Interviewer: What is the target, and where is the binder meant to sit?

Designer: The target is YloU, a putative alkaline shock family protein from Lachnospiraceae. The site is a strand with backbone available for pairing, plus a neighbouring helix and loops. The binder is a 63-residue miniprotein.

Interviewer: The target's sequence is: MEKELDRSTYVLQEDESTGAVKIADDVVAMIAGIASTEVEGVASMAGNATNELMSMVGVKNMKKGVKVDVLDKVVEVDLALIMEYGYNIPVTSRKVQEKVKNAIENMTGLEVSSVNIRIAGVNMQKDR

The starting binder's is: GPEDEPLRLIFKDEDLAELFKETVAQNPDIDVKNFEVYVEDEDGVYQYKLNEKGEVEEKIRLR

Backbone model:
Amino acid sequence: MEKELDRSTYVLQEDESTGAVKIADDVVAMIAGIASTEVEGVASMAGNATNELMSMVGVKNMKKGVKVDVLDKVVEVDLALIMEYGYNIPVTSRKVQEKVKNAIENMTGLEVSSVNIRIAGVNMQKDR
Amino acid sequence: GPEDEPLRLIFKDEDLAELFKETVAQNPDIDVKNFEVYVEDEDGVYQYKLNEKGEVEEKIRLR
Repeated sequence: MEKELDRSTYVLQEDESTGAVKIADDVVAMIAGIASTEVEGVASMAGNATNELMSMVGVKNMKKGVKVDVLDKVVEVDLALIMEYGYNIPVTSRKVQEKVKNAIENMTGLEVSSVNIRIAGVNMQKDR
Repeated sequence: GPEDEPLRLIFKDEDLAELFKETVAQNPDIDVKNFEVYVEDEDGVYQYKLNEKGEVEEKIRLR
């Protein structure tokens, strides 16, 4: 008689579903941030509380310049970046998109549906 | 995947958006149809519609 499997499956599903989604969000966000900063031309993530003004995507929970939404194994990623001066923003942004998508999908198996990029500044344009 | 759709870029201000427009104007290999451009302003958020030369054809207020 495998009665505990039935009850354990129900409890595990709720805990795993809730815990897995929450853990996956934090892990996915960390992956996205690391992958973003590995792209040449990205100076840093633009993470802080002032990002509350980015209300278009409900960015109240953006941490360290990354917000992820995971629904039905599909991920939407929002990034806020500081770019290095002198780099081609369209090209660099595409490299970030590709790097982040590949990193998340390879490490988690989730599907990335979008990567949205906020250009919050350009670093070291201090030639003045 | 997302690389097959326009990339949404949101610029914190007009000066940053200007860098994007200048890059498009100077680089014919960049296809503006691959990007959706938004600009945050103290007055609101706008979507910019750009032509192939990087010139703004239309500003659509979203907020």

How should we read the results?

Designer: Every structure and binding outcome here is a computer prediction, not a measurement. Each round makes changes to the parent, the best design so far, and is compared with it. Residues belong to the binder unless I assign them to the target.

Interviewer: Is phenylalanine in place of Tyr38 expected to increase affinity?

Designer: No, about the same affinity is expected, so the parent stays. This position on the second strand has no steady contact with the target, with or without the ring's hydroxyl.

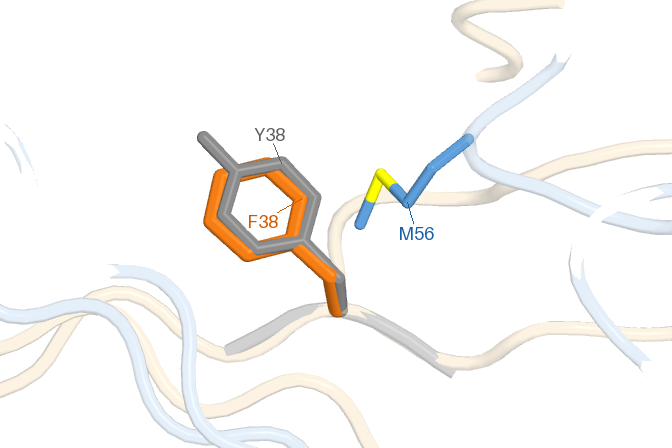
Phenylalanine in place of Tyr38, with the old side chain gray, the new one orange and target Met56 blue. Throughout, dashed lines are the polar contacts of just the one model drawn; the text follows the consensus of the predictions, so the two can differ.

Interviewer: Suppose someone puts leucine in place of Glu3, glutamate in place of Leu9 and leucine in place of Asn27. Is that an upgrade?

Designer: No, a large predicted downgrade. The variant has no reliable placement on the target. In the parent, loop residues Glu3 and Asn27 meet target Lys101 and graze target Asn88, respectively, while Leu9 on the first strand rests against target Ile117. A charge beside that hydrocarbon is plausibly costly, though any of the changes could contribute.

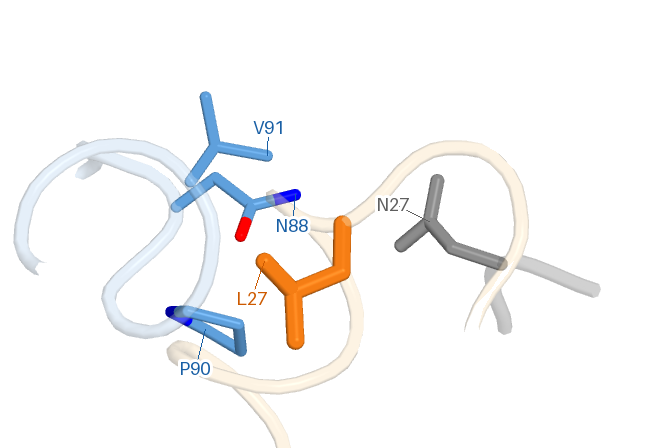
Leucine in place of Asn27, overlaid on the parent's pose, with target Asn88, Pro90 and Val91.

Interviewer: Would glutamate in place of Gly1, methionine in place of Lys12 and threonine in place of Arg63 compromise the binder's hold?

Designer: Yes, a weaker hold is predicted. Met12 keeps the loop's backbone hydrogen bond to target Ile119 and adds contact with target Arg118, and neither new terminal residue engages steadily. However, Pro2 loses its hydrogen bond to target Gln97 and its contacts with target Lys101 and Val112, which may explain the decline.

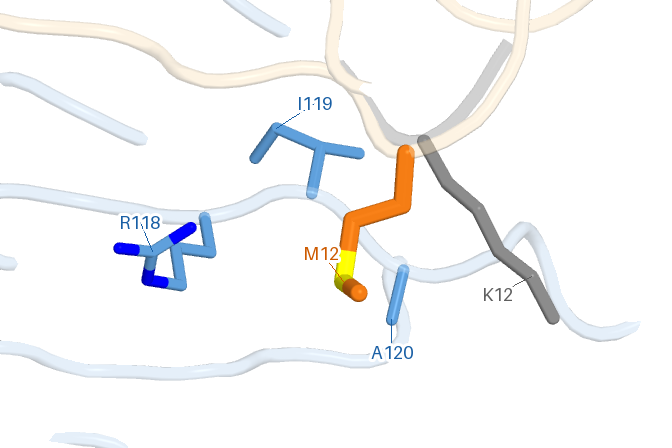
Methionine in place of Lys12, with target Arg118, Ile119 and Ala120.

Interviewer: With aspartate in place of Glu3, arginine in place of Glu5 and methionine in place of Leu16, is the complex more or less stable?

Designer: Much less stable, as modelled. In the opening loop, the shorter Asp3 hardly reaches target Lys101, and Arg5 loses the backbone hydrogen bond to target Arg94, possibly through charge repulsion. On the first helix, Met16 keeps contact with target Gly121 but not Ala120. Gains elsewhere apparently don't compensate.

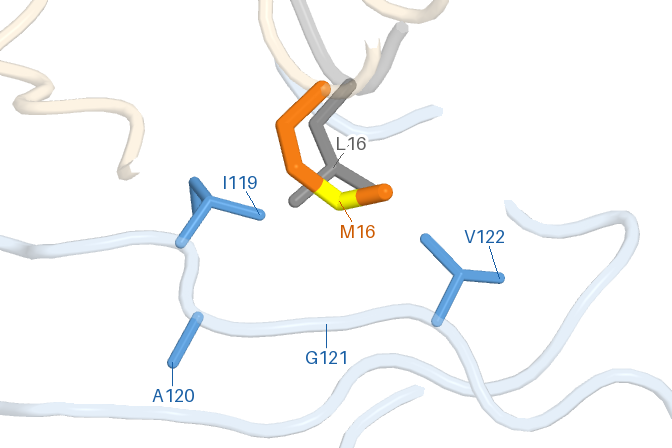
Methionine in place of Leu16, with target Ile119 through Val122.

Interviewer: What is your verdict on valine in place of Pro6, arginine in place of Phe11 and leucine in place of Ile30: help, hindrance or neither?

Designer: A major hindrance in the prediction, which finds no convincing complex. The parent's Phe11, on the first strand, lies against target Ile89 and Ile119, an oily patch that probably suits arginine poorly. The loop changes may matter too, since Pro6 brushes target Arg94 and Ile30 contacts target Pro90.

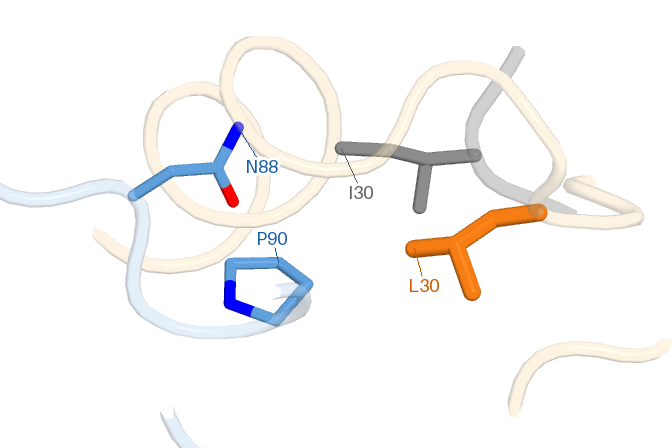
Leucine in place of Ile30, overlaid on the parent's pose, with target Asn88 and Pro90.

Interviewer: Should histidine in place of Arg8 increase affinity?

Designer: No, a large decrease is expected, with no dependable pose. Arg8 lies along target Asn116 and pairs its backbone with target Ile117. A short, rigid ring may support that pairing less well than a long, flexible chain, but the contacts don't establish why.

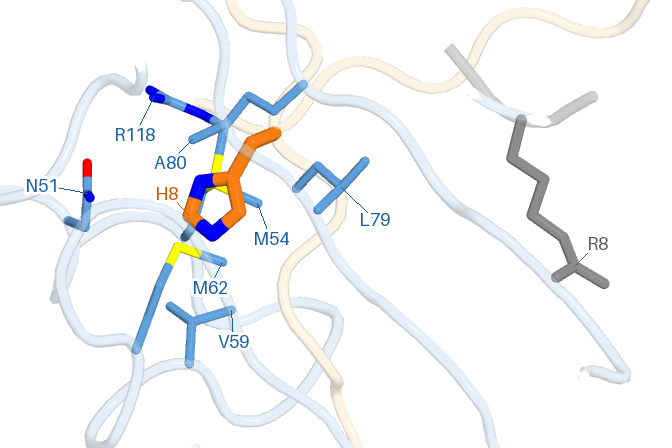
Histidine in place of Arg8, overlaid on the parent's pose, with target residues including Met54, Leu79 and Arg118.

Interviewer: Would threonine in place of Ile10 be an upgrade?

Designer: Yes, a predicted upgrade, and this becomes the parent. Both residues make backbone hydrogen bonds to target Ile117 and Ile119 and touch target Arg118. Threonine keeps the branched shape that strands favor, and may suit the charged neighbour by being smaller and more polar. Glu40 now also nestles against that arginine, its salt-bridge partner.

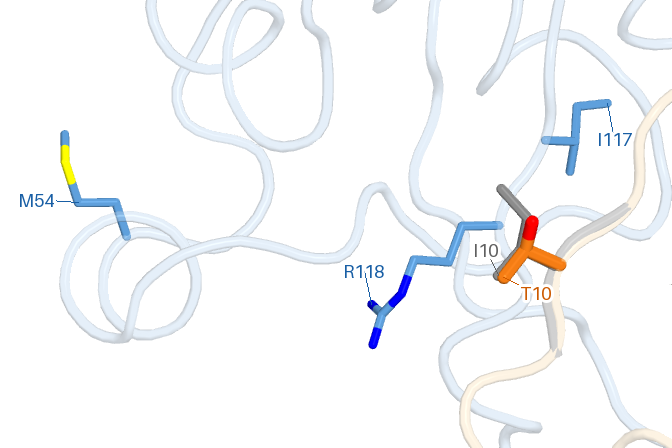
Threonine in place of Ile10, with target Met54, Ile117 and Arg118.

Interviewer: Would alanine in place of Asn34 compromise the hold?

Designer: Unlikely; the modelled hold stays about the same, and the change isn't kept. The parent's Asn34 only skims target Arg94, whereas Ala34 makes a backbone hydrogen bond to it. This loop seems not to need the amide side chain.

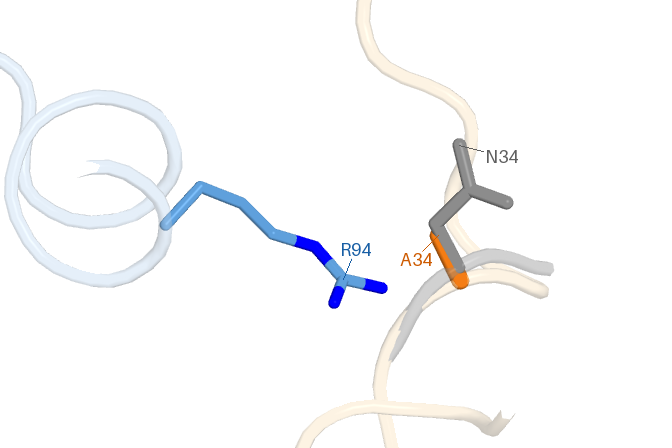
Alanine in place of Asn34, with target Arg94.

Interviewer: If aspartate goes in place of Leu7, lysine in place of Phe11 and glutamine in place of Asn34, what happens to the complex's stability?

Designer: It is predicted to fall steeply, leaving no clear binding arrangement. Leu7, on the first strand, normally fits among target Ser93, Arg94, Gln97 and Ile117. Charging both it and Phe11 probably spoils the hydrophobic packing, though Gln34's part can't be separated.

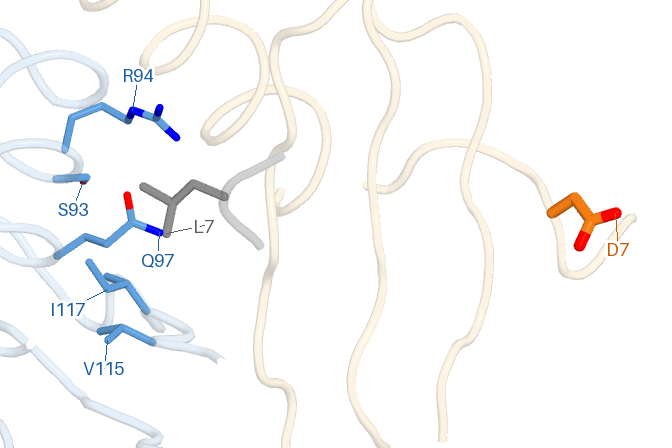
Aspartate in place of Leu7, overlaid on the parent's pose, with target Ser93, Arg94, Gln97 and Ile117.

Interviewer: And your verdict on aspartate in place of Glu3, aspartate in place of Leu7 and tryptophan in place of Thr23?

Designer: A severe predicted hindrance, without a trustworthy pose. In this parent, Glu3 forms a salt bridge with target Lys101, and Thr23 on the first helix meets target Asn88 and Pro90. A shortened acid, a buried charge and a bulky ring could each do harm.

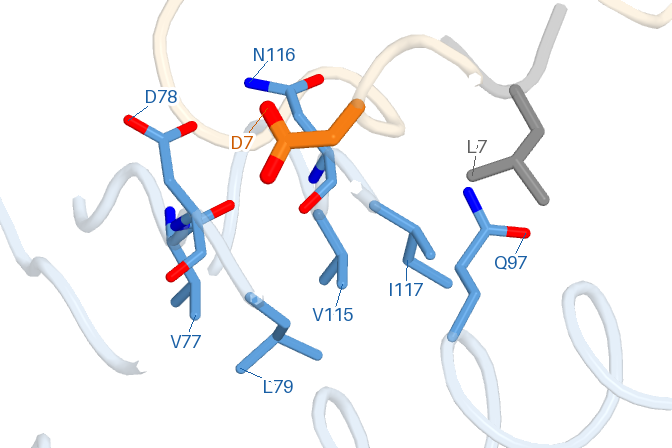
Aspartate in place of Leu7, overlaid on the parent's pose, with target Gln97, Val115 and Ile117.

Interviewer: Is lysine in place of Leu7, on its own, expected to raise affinity?

Designer: No, a sharp drop is expected, and the binder's placement becomes uncertain. This isolates position 7. Together with the aspartate variants, it suggests that the niche between the target's helix and strand prefers hydrocarbon to either charge.

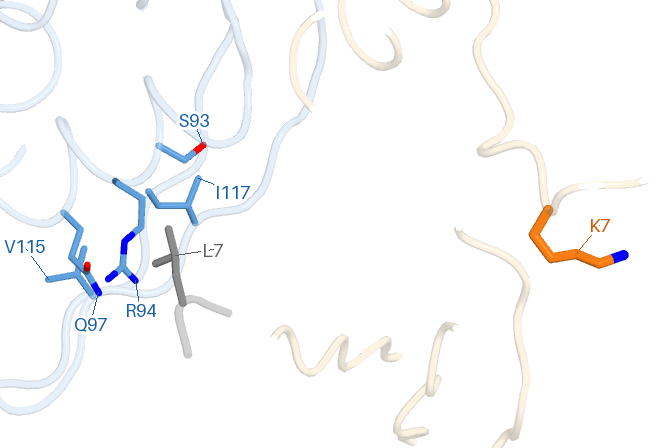
Lysine in place of Leu7, overlaid on the parent's pose, with target Ser93, Arg94, Gln97 and Ile117.

Interviewer: Suppose aspartate goes in place of Glu40. An upgrade?

Designer: More of a wash, by the prediction, so Glu40 stays. The shorter acid still makes the salt bridge from the second strand to target Arg118, though it loses the extra packing. That packing therefore seems to matter little.

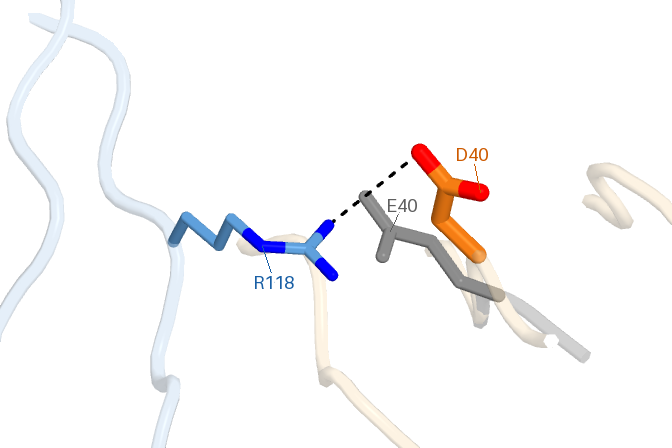
Aspartate in place of Glu40, with target Arg118.

Interviewer: Would valine in place of Leu9, aspartate in place of Thr23 and aspartate in place of Asn27 compromise the hold?

Designer: Unlikely; it is predicted to tighten, and all three join Thr10 in the new parent. Val9 contacts target Ile119 rather than Ile117. Asp23 stays against target Asn88 and Pro90 and adds a hydrogen bond to the backbone of target Ile89, a residue Phe20 now touches too. Asp27 turns a glancing contact with target Asn88 into a hydrogen bond. Carboxylates are good acceptors, which may explain the gain, but no single change can take the credit.

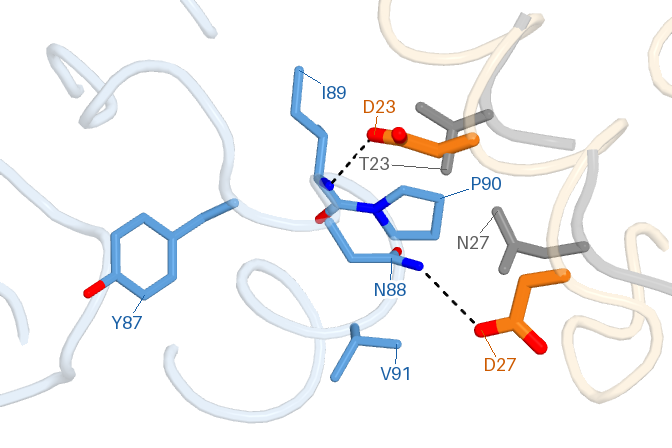
Aspartates in place of Thr23 and Asn27, with target Tyr87 through Val91.

Interviewer: With tryptophan in place of Phe35, is the complex more or less stable?

Designer: Less stable, as computed. This second-strand ring keeps its contacts with target Pro90 and Arg94 and adds target Ser93, while the opening loop gains polar contacts. But Leu7 loses touch with target Ser93, Leu19 with target Ile89, and Asp27 loses its hydrogen bond. The larger ring may displace its neighbours.

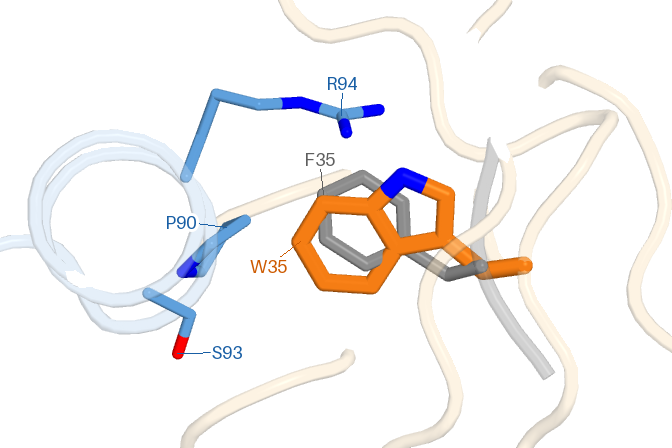
Tryptophan in place of Phe35, with the parent overlaid on the new pose beside target Pro90, Ser93 and Arg94.

Interviewer: Do aspartate in place of Arg8, valine in place of Thr10 and tyrosine in place of Phe20 help, hinder or neither?

Designer: They are predicted to hinder greatly, and no credible complex emerges. Positions 8 and 10 normally pair with the target's strand, and aspartate is a poor strand former. Tyrosine adds a hydroxyl where the first helix meets nonpolar target Ile89 and Pro90. Which matters most is unresolved.

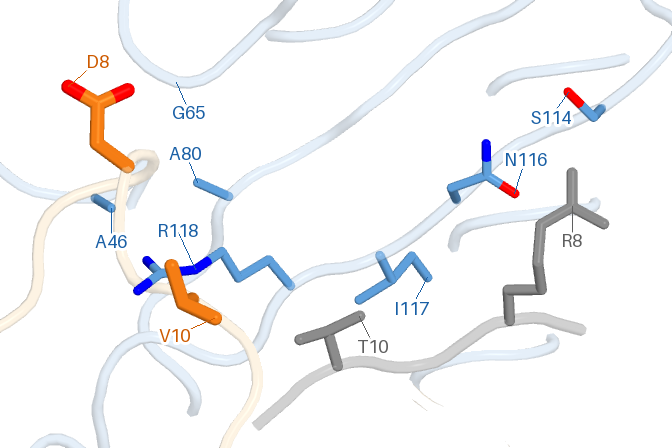
Valine in place of Thr10 and aspartate in place of Arg8, overlaid on the parent's pose, with target Asn116, Ile117 and Arg118.

Interviewer: Should affinity rise with glutamine in place of Gly1, glutamine in place of Ile30 and arginine in place of Asn34?

Designer: No, a large decrease is expected, with the pose in doubt. Gly1 has no lasting contact to lose. Gln30 would put a polar group against target Pro90, and Arg34 a like charge near target Arg94, so either might contribute.

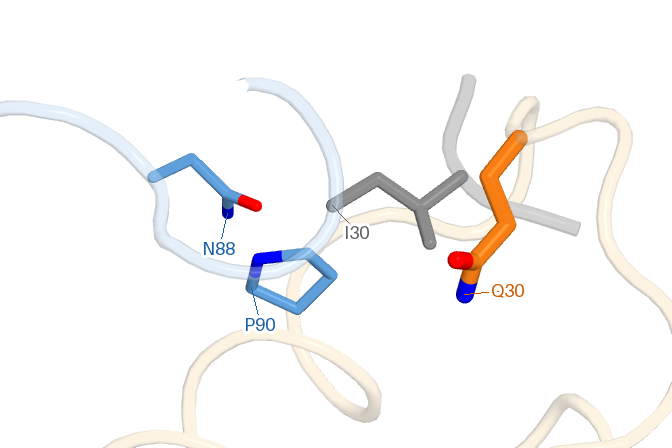
Glutamine in place of Ile30, with target Asn88 and Pro90.

Interviewer: Suppose alanine goes in place of Gly1, lysine in place of Leu16 and tyrosine in place of Phe20. Is that an upgrade?

Designer: No, a steep predicted downgrade, with no settled placement. The parent's Leu16 covers target Ala120, Gly121 and Val122, and Phe20 covers target Ile89 and Pro90. Making this helix face more polar probably hurts, though neither change is tested alone.

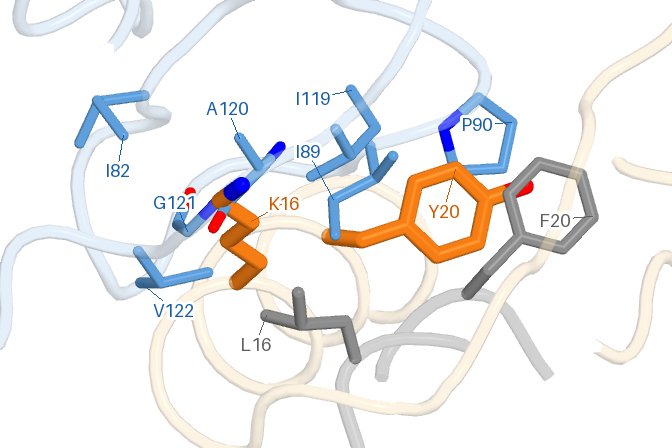
Lysine in place of Leu16 and tyrosine in place of Phe20, overlaid on the parent's pose, with target Ile89, Pro90 and Ala120 through Val122.

Interviewer: Which design comes out best overall?

Designer: The one carrying Val9, Thr10, Asp23 and Asp27, which is predicted to bind better than the start and has a confidently modelled interface. Its sequence is: GPEDEPLRVTFKDEDLAELFKEDVAQDPDIDVKNFEVYVEDEDGVYQYKLNEKGEVEEKIRLR

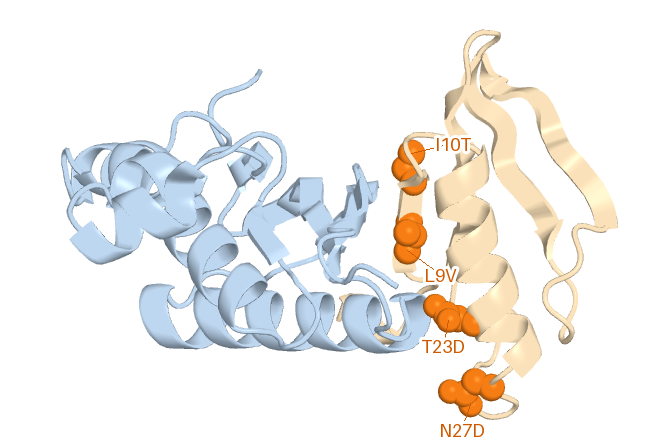
The whole final complex, with the target pale blue, the binder pale orange and the side chains that differ from the start as orange spheres.

Interviewer: What does this target want from a binder?

Designer: The predictions favor backbone pairing from positions 8, 10 and 12 to target Ile117 and Ile119, with arginine at 8 and threonine at 10. Around it they favor hydrophobic side chains: Leu7 between the target's helix and strand, Val9 and Phe11 against target Ile119, Leu16 and Leu19 by target Val122, and Phe20, Ile30 and Phe35 around target Pro90.

At the rim they favor acids: Glu3 by target Lys101, either acid at 40 for target Arg118, and, as a set with Val9, Asp23 and Asp27 bonding to target Ile89 and Asn88. They argue against lysine at 7, histidine at 8 and tryptophan at 35, and, less directly, against making the rest of the hydrophobic face charged or polar.